The target was a SnoaL-like domain-containing protein with this sequence: MTLNTPKTWDELPPTITTYLTAHEAKDAATAITVFAPDAVVTDEGHTYRGHDSISDWLCNAASEFSFTTEFVGATTPEAGGVDVVQHLEGDFPGGTADLHFRFTLDGALITRLVIEP

The starting nanobody, numbered sequentially along its chain, was: QVQLVESGGGLVRPGGSLRLSCAASGSSISLYTMGWYRQAPGKQRELVARIDHLGSTNYADSVKGRFTISRDNAKNAVYLQMNSLKPEDTAVYYCNAIYPSSGVLQYWGQGTQVTVSS

Predicted structure:
Amino acid sequence: MTLNTPKTWDELPPTITTYLTAHEAKDAATAITVFAPDAVVTDEGHTYRGHDSISDWLCNAASEFSFTTEFVGATTPEAGGVDVVQHLEGDFPGGTADLHFRFTLDGALITRLVIEP
Amino acid sequence: QVQLVESGGGLVRPGGSLRLSCAASGSSISLYTMGWYRQAPGKQRELVARIDHLGSTNYADSVKGRFTISRDNAKNAVYLQMNSLKPEDTAVYYCNAIYPSSGVLQYWGQGTQVTVSS
């Protein structure tokens, strides 16, 4: 029986912390390096496949809103992968949100990332 | 990606009721935080009511107890039931959709006029 064990930041795979740190720094060049060549990203229900598409997505993810992002926790779902929760707080309507980053890894590379509330 | 169209506005006397509808298309709103905002002439747009993807609601103090926001994800729609209307409620009412994502996206409808007058 597999348990969803809470994970701290320091317990995350380096691949994931590299992505999250690069994303916060708006460093698309670093962020793309942790994705597999055929990786798939789903954001807003839209799918971005492969490095060219993902790189465009990384460069164009800017928002009209100012917000902070804070790591809340992570779990290792029974189906595998890592589910990271981040708390957003800022000047968008509603002011706060919890956002799931659901990673699937193959070795040190992300093969799938789903971002959703 | 999401298009929002409001309907149900009109002219009503004080104490009356209206039900606003917001039809969404382009994507399912099931994970969106939906809201109603209003803007009276010469004023800034203000929150009226908000409902998140889990069904939790929040209301402006000025409408609490009189207005009810609801959603029907199967119909991809959001509603605002407005009771005990007052002249101060006169405004253009806008539907709003917020999707928390890597960049937090926002969509607005075109608005529907509500006029409360004797």

All structures and binding outcomes here were predicted by computer, not measured.

The first round tried R50K+S101R. The binder's R50, in CDR2, had rested on the target's G94, and S101, in CDR3, on the target's E44. With both changes, predicted binding became much worse. No reliable pose emerged, and the pair was dropped. Arginine might have complemented acidic E44, but it also needs far more room than serine.

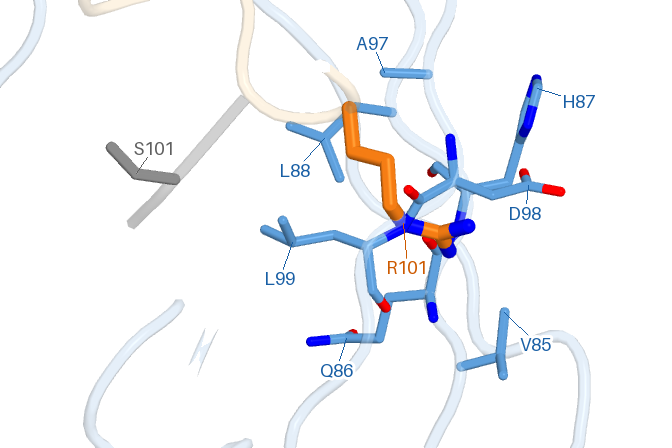
S101R overlaid on the earlier pose near the target's Q86, L88 and L99, with the old side chain gray, the new one orange and target residues blue. Throughout, dashed lines are the polar contacts of just the one model drawn; only those that persist from model to model count as bonds in the text.

Next came H53M, replacing a CDR2 histidine that lay against the target's P117. The variant's modelled grip loosened sharply, and its placement was uncertain. A flat ring can stack against proline, which flexible methionine may have imitated poorly.

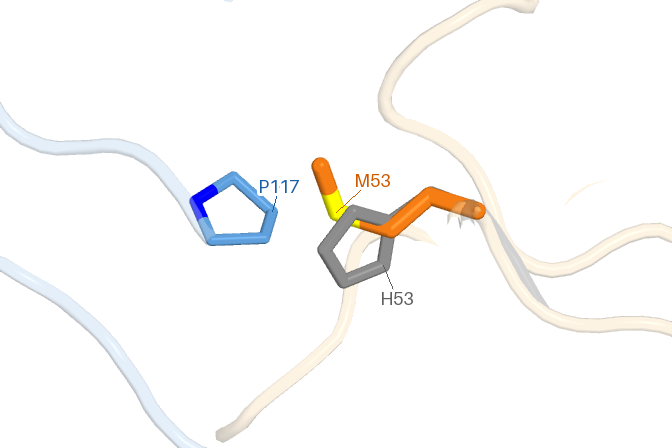
H53M overlaid on the earlier pose beside the target's P117.

When R50D swapped the arginine on the target's G94 for aspartate, predicted binding was weakened. There was no dependable pose to inspect. Aspartate shortened the side chain and reversed its charge, and either could have mattered.

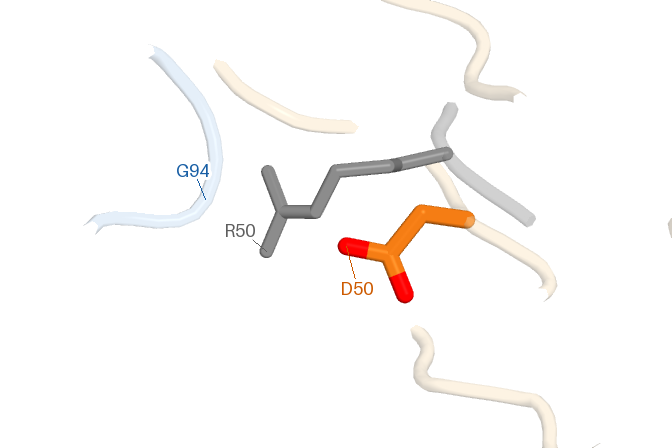
R50D beside the target's G94.

G103F altered a CDR3 glycine that only grazed the target's S63 and F67. Computed binding got worse, and the binder could not be placed with confidence. The rigid ring may have been hard to accommodate in the loop as it then stood.

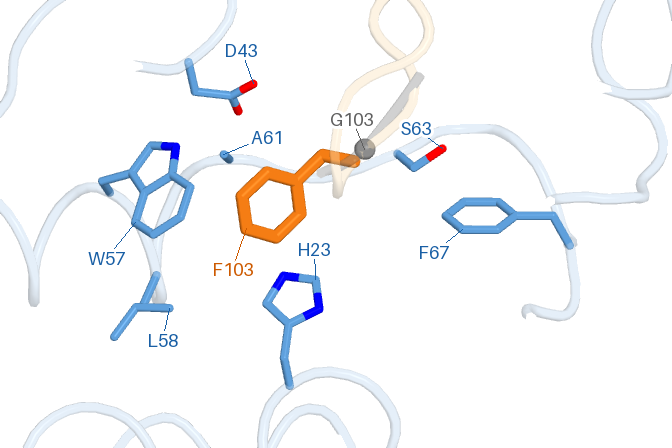
G103F near the target's W57, A61, S63 and F67.

Round five combined Y99R+S101L+S102Y+L105R in CDR3. Y99, S101 and L105 had all touched the target's E44, Y99 also met P117, and S102 hydrogen-bonded to D43. The predicted grip loosened greatly. With four changes and no trustworthy pose, no single cause could be identified.

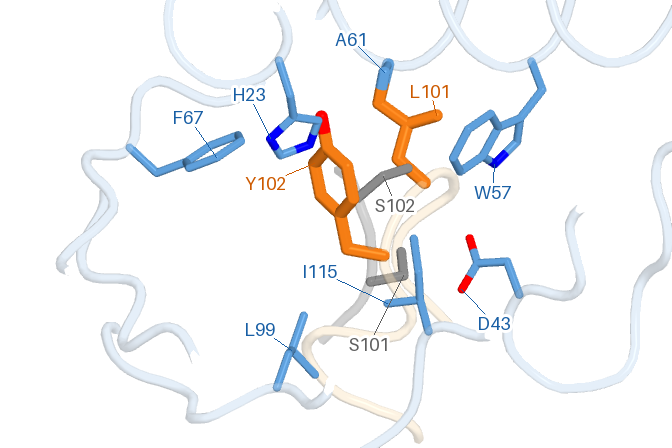
S102Y and S101L near the target's H23, D43, W57 and L99.

L31V+P100I changed two neighbours of the target's P117: L31 in CDR1, which also touched E116, and P100, which also touched A97. This pair weakened modelled binding and left the pose unresolved. Valine's shorter reach might have cost contact, but the two effects could not be separated.

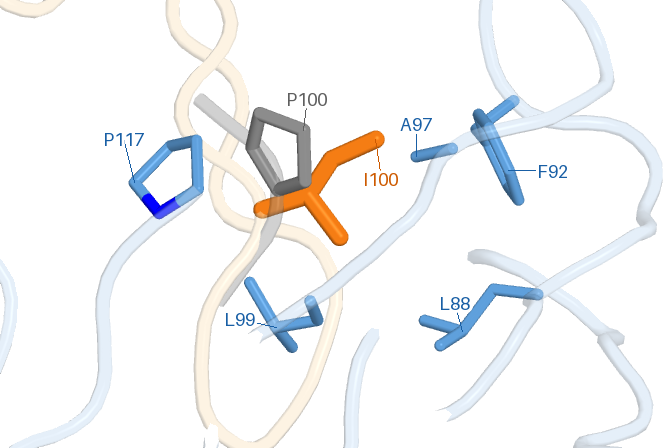
P100I near the target's F92, A97 and P117.

I98P replaced the isoleucine that sat against the target's P93. Binding was predicted to be far worse, with no credible pose. Proline restricts the backbone and lacks an amide hydrogen, so it may have distorted the base of CDR3.

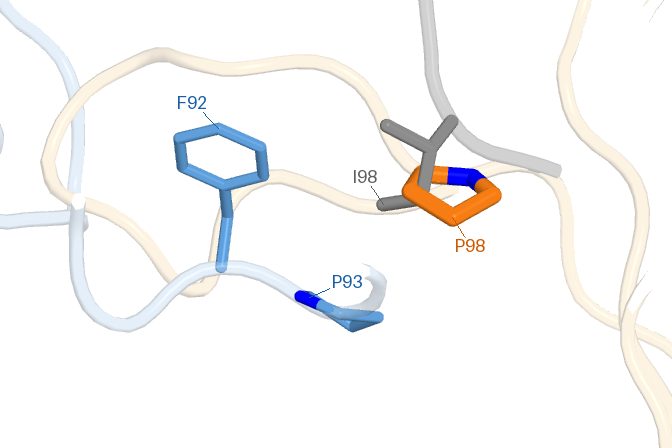
I98P overlaid on the earlier pose by the target's F92 and P93.

Round eight tried I98M+S101Y+V104F+Q106N. On the target, I98 had touched P93 and S101 had touched E44. V104 lay against F65, F67 and F92, its backbone bonded to S63, while Q106 hydrogen-bonded to E64 and met F65 and P93. The computed grip slackened severely, and no pose was convincing. Two added aromatic rings may have crowded the interface. The starting nanobody remained the best design so far.

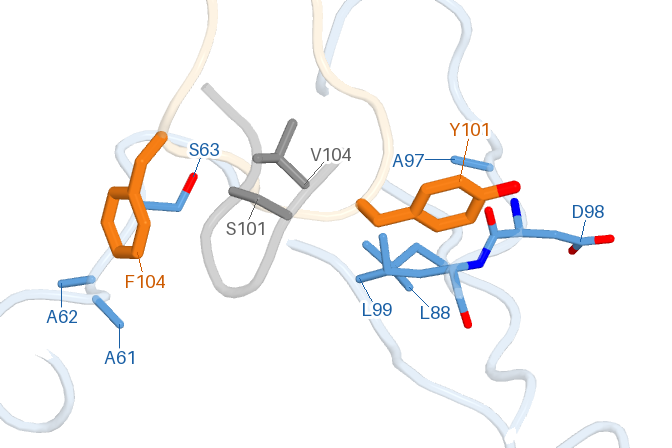
S101Y and V104F overlaid on the earlier pose near the target's S63, L88 and L99.

When S102R replaced the serine hydrogen-bonded to the target's D43, predicted binding improved. The arginine formed a salt bridge with D43, lay against H23, W57 and A61, and hydrogen-bonded to the backbone of W57 and N60. The binder's V104 lost its backbone bond to S63. Arginine's length and broad, charged tip apparently engaged a pocket beyond serine's reach, and the change was kept.

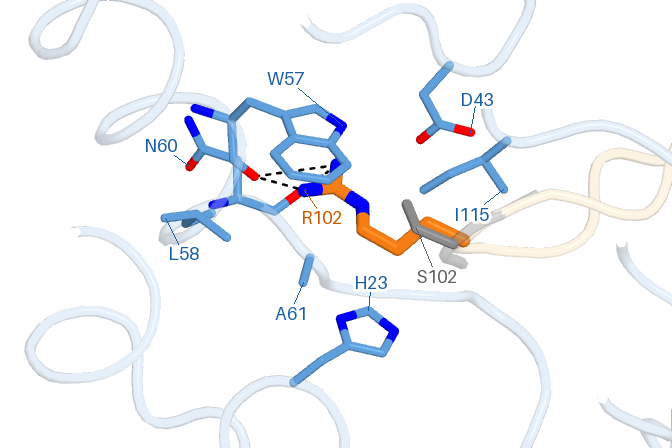
S102R among the target's H23, D43, W57 and N60.

N96E+Y99A+G103R+V104L followed. N96 had brushed the target's P93, and G103 its E44, S63 and F67. Y99 had rested on E44 and P117, and V104 on the three phenylalanines. Modelled binding got worse, and the pose was unreliable. Removing tyrosine's ring was one plausible cost among several.

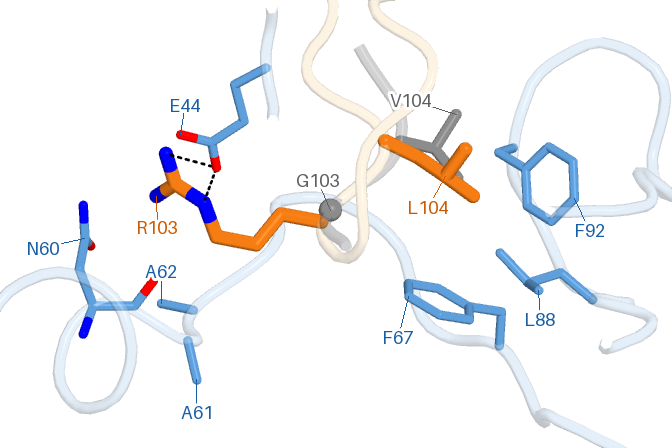
V104L and G103R near the target's A61, F67, L88 and F92.

R102K exchanged the arginine that bridged to the target's D43 and touched H23, W57 and A61. The predicted grip loosened. Lysine kept contact with H23 and W57 and the bonds to the target's backbone, but lost A61 and held D43 through a backbone hydrogen bond instead of a salt bridge. Positive charge alone seemed insufficient, and arginine stayed.

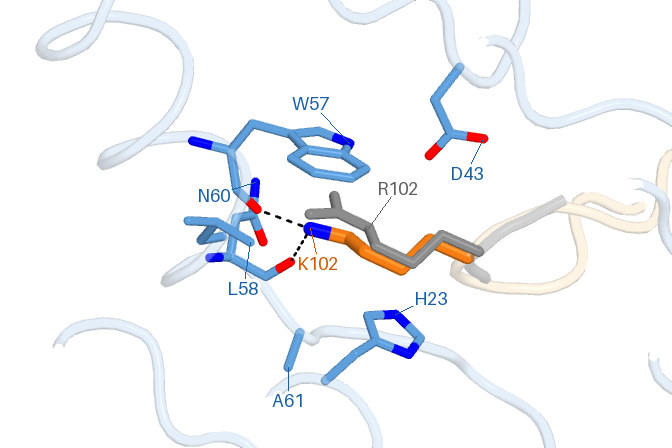
R102K near the target's H23, D43 and W57.

Round twelve introduced P100I+V104I into the best design so far. P100 had met the target's A97 and P117, and V104 its F65, F67 and F92. Computed binding improved greatly. Both isoleucines retained those contacts, with I100 adding F92 and I104 adding L88, although the binder's Q106 left P93. Together they probably filled this hydrophobic patch more completely, and both were carried forward. P100I had fared differently alongside L31V, so its partner or the surrounding loop evidently mattered.

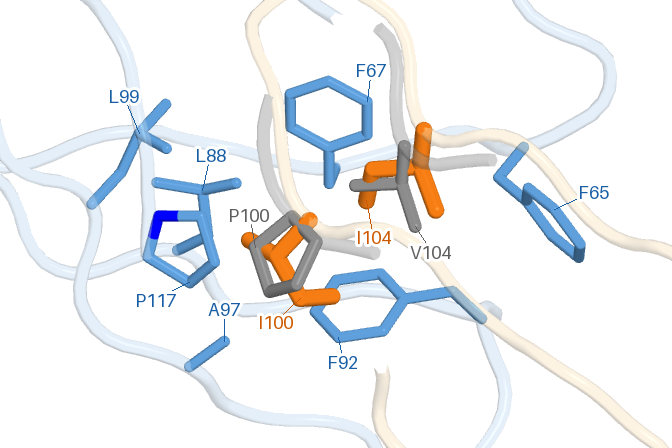
V104I and P100I against the target's F65, F67, L88 and F92.

Next was I98L+S101G+G103L+L105R. I98 had touched the target's P93, S101 and L105 had touched E44, and G103 had skimmed E44 and S63. Predicted binding got better, and all four were kept. L98 stayed on P93 and L103 reached N60, while G101 and R105 made only glancing contacts. The binder's Q1 and Y32 gained hydrogen bonds to the target's H46 and E44, respectively. The loop may have resettled around the new glycine. I100 lost F92, and R102 lost A61 and its salt bridge, suggesting that the bridge was not essential.

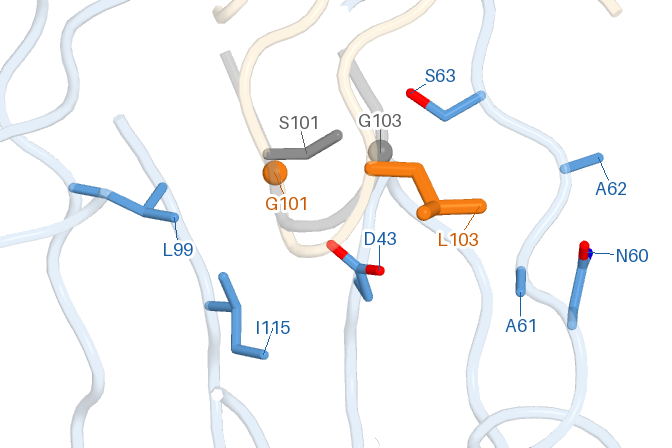
S101G and G103L near the target's D43, N60 and L99.

L98Y+G101S+L103F+I104D came next. L98 had lain on the target's P93 and L103 on N60, G101 had grazed D43, L99 and I115, and I104 had sat among F65, F67, L88 and F92. The modelled grip loosened drastically. Both new rings gained contacts and S101 bonded to D43, but D104, though bonded to S63, abandoned F67, L88 and F92. The binder's Q1 also left H46. Placing a charge at the hydrophobic patch was the likeliest cost, though it was not tested alone.

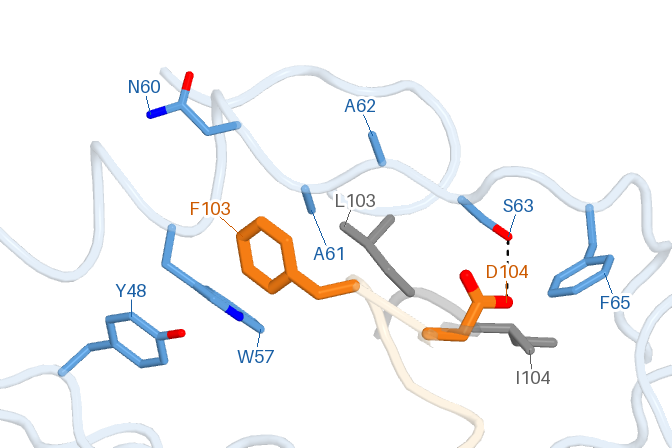
I104D and L103F near the target's W57, N60, S63 and F65.

When L103P replaced the leucine on the target's N60, predicted binding improved. Proline settled against A61, A62 and S63. The binder's I100 regained F92 and L31 gained P117, while H53 lost a hydrogen bond to P117 and R102 stopped packing against W57. Proline's compact ring may have steadied a suitable turn, and it was retained.

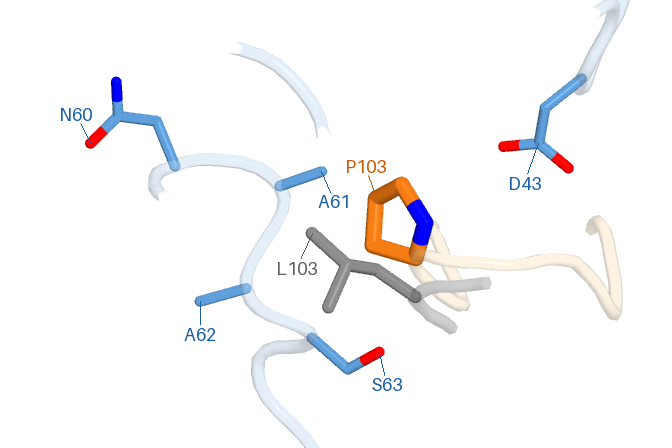
L103P beside the target's A61, A62 and S63.

Round sixteen tried L98S+Y99W+G101R+Y107E. L98 had touched the target's P93, and G101 had brushed D43, L99 and I115. Y99 lay on E44 and P117 and bonded to the backbone of I115, while Y107 hydrogen-bonded to E44. Computed binding became far worse, with no reliable pose. Glutamate may have repelled E44, and arginine may have been too large at 101.

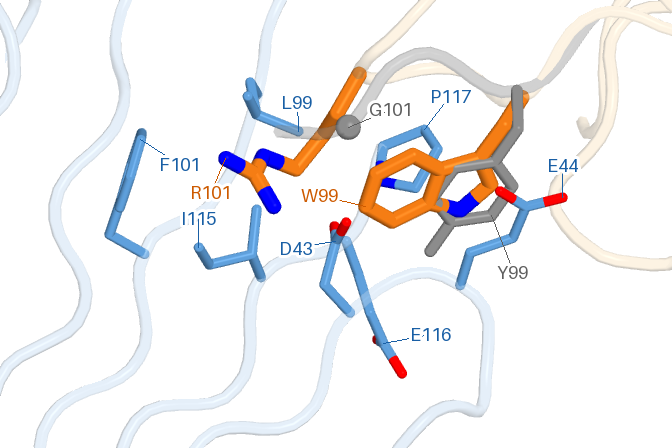
G101R and Y99W overlaid on the earlier pose near the target's D43, E44, I115 and P117.

G101S+I104V restored two original residues. G101 had lightly touched the target's D43, L99 and I115, while I104 met the three phenylalanines and bonded through its backbone to S63. The predicted grip loosened. S101 hydrogen-bonded to D43, and V104 kept the phenylalanines but lost S63. The binder's R102 shifted toward the target's T69 and Q86, giving up its backbone bonds to D43 and W57. That rearrangement may have outweighed the new contacts, and the pair was dropped.

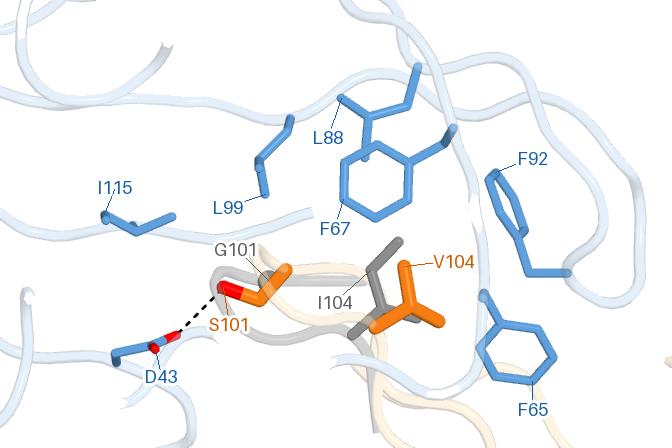
I104V and G101S near the target's D43, F65, F67 and F92.

The best design overall came from round fifteen and carried I98L+P100I+S101G+S102R+G103P+V104I+L105R. It had a confidently modelled interface and was predicted to bind far better than the start. Its sequence was: QVQLVESGGGLVRPGGSLRLSCAASGSSISLYTMGWYRQAPGKQRELVARIDHLGSTNYADSVKGRFTISRDNAKNAVYLQMNSLKPEDTAVYYCNALYIGRPIRQYWGQGTQVTVSS

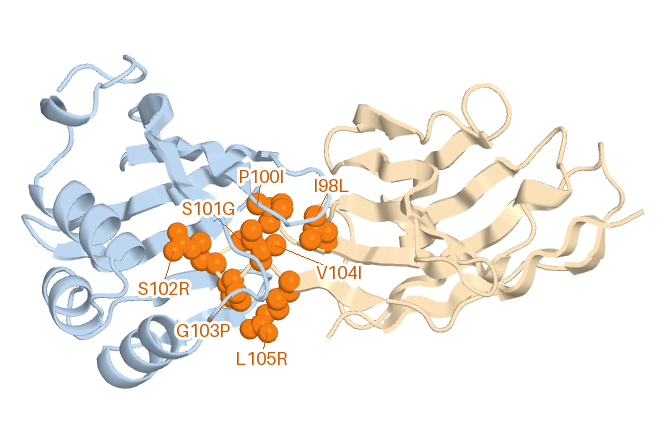
The final complex, with the target pale blue, the binder pale orange and side chains that differ from the start as orange spheres.

The predictions favored a binder whose CDR3 carried most of the interface. Isoleucines at 100 and 104 covered the target's hydrophobic F65, F67, F92 and A97, with leucine at 98 on P93. Arginine was preferred at 102, ending up against the target's H23, F67, L99, F101 and I115, and was flanked by glycine at 101 and proline at 103. The target's acidic E44 was met by the binder's Y32, Y99, R105 and Y107, and E64 by Q106. The binder's L31 and H53 covered P117, and Q1 held H46.

The predictions argued against proline at 98, lysine at 102, methionine at 53 and aspartate at 50, each tested alone, as was phenylalanine at 103 in the starting loop. Less certainly, since these came in combinations, they disfavored bulk at 101, charge at 104 and replacing the tyrosines at 99 and 107.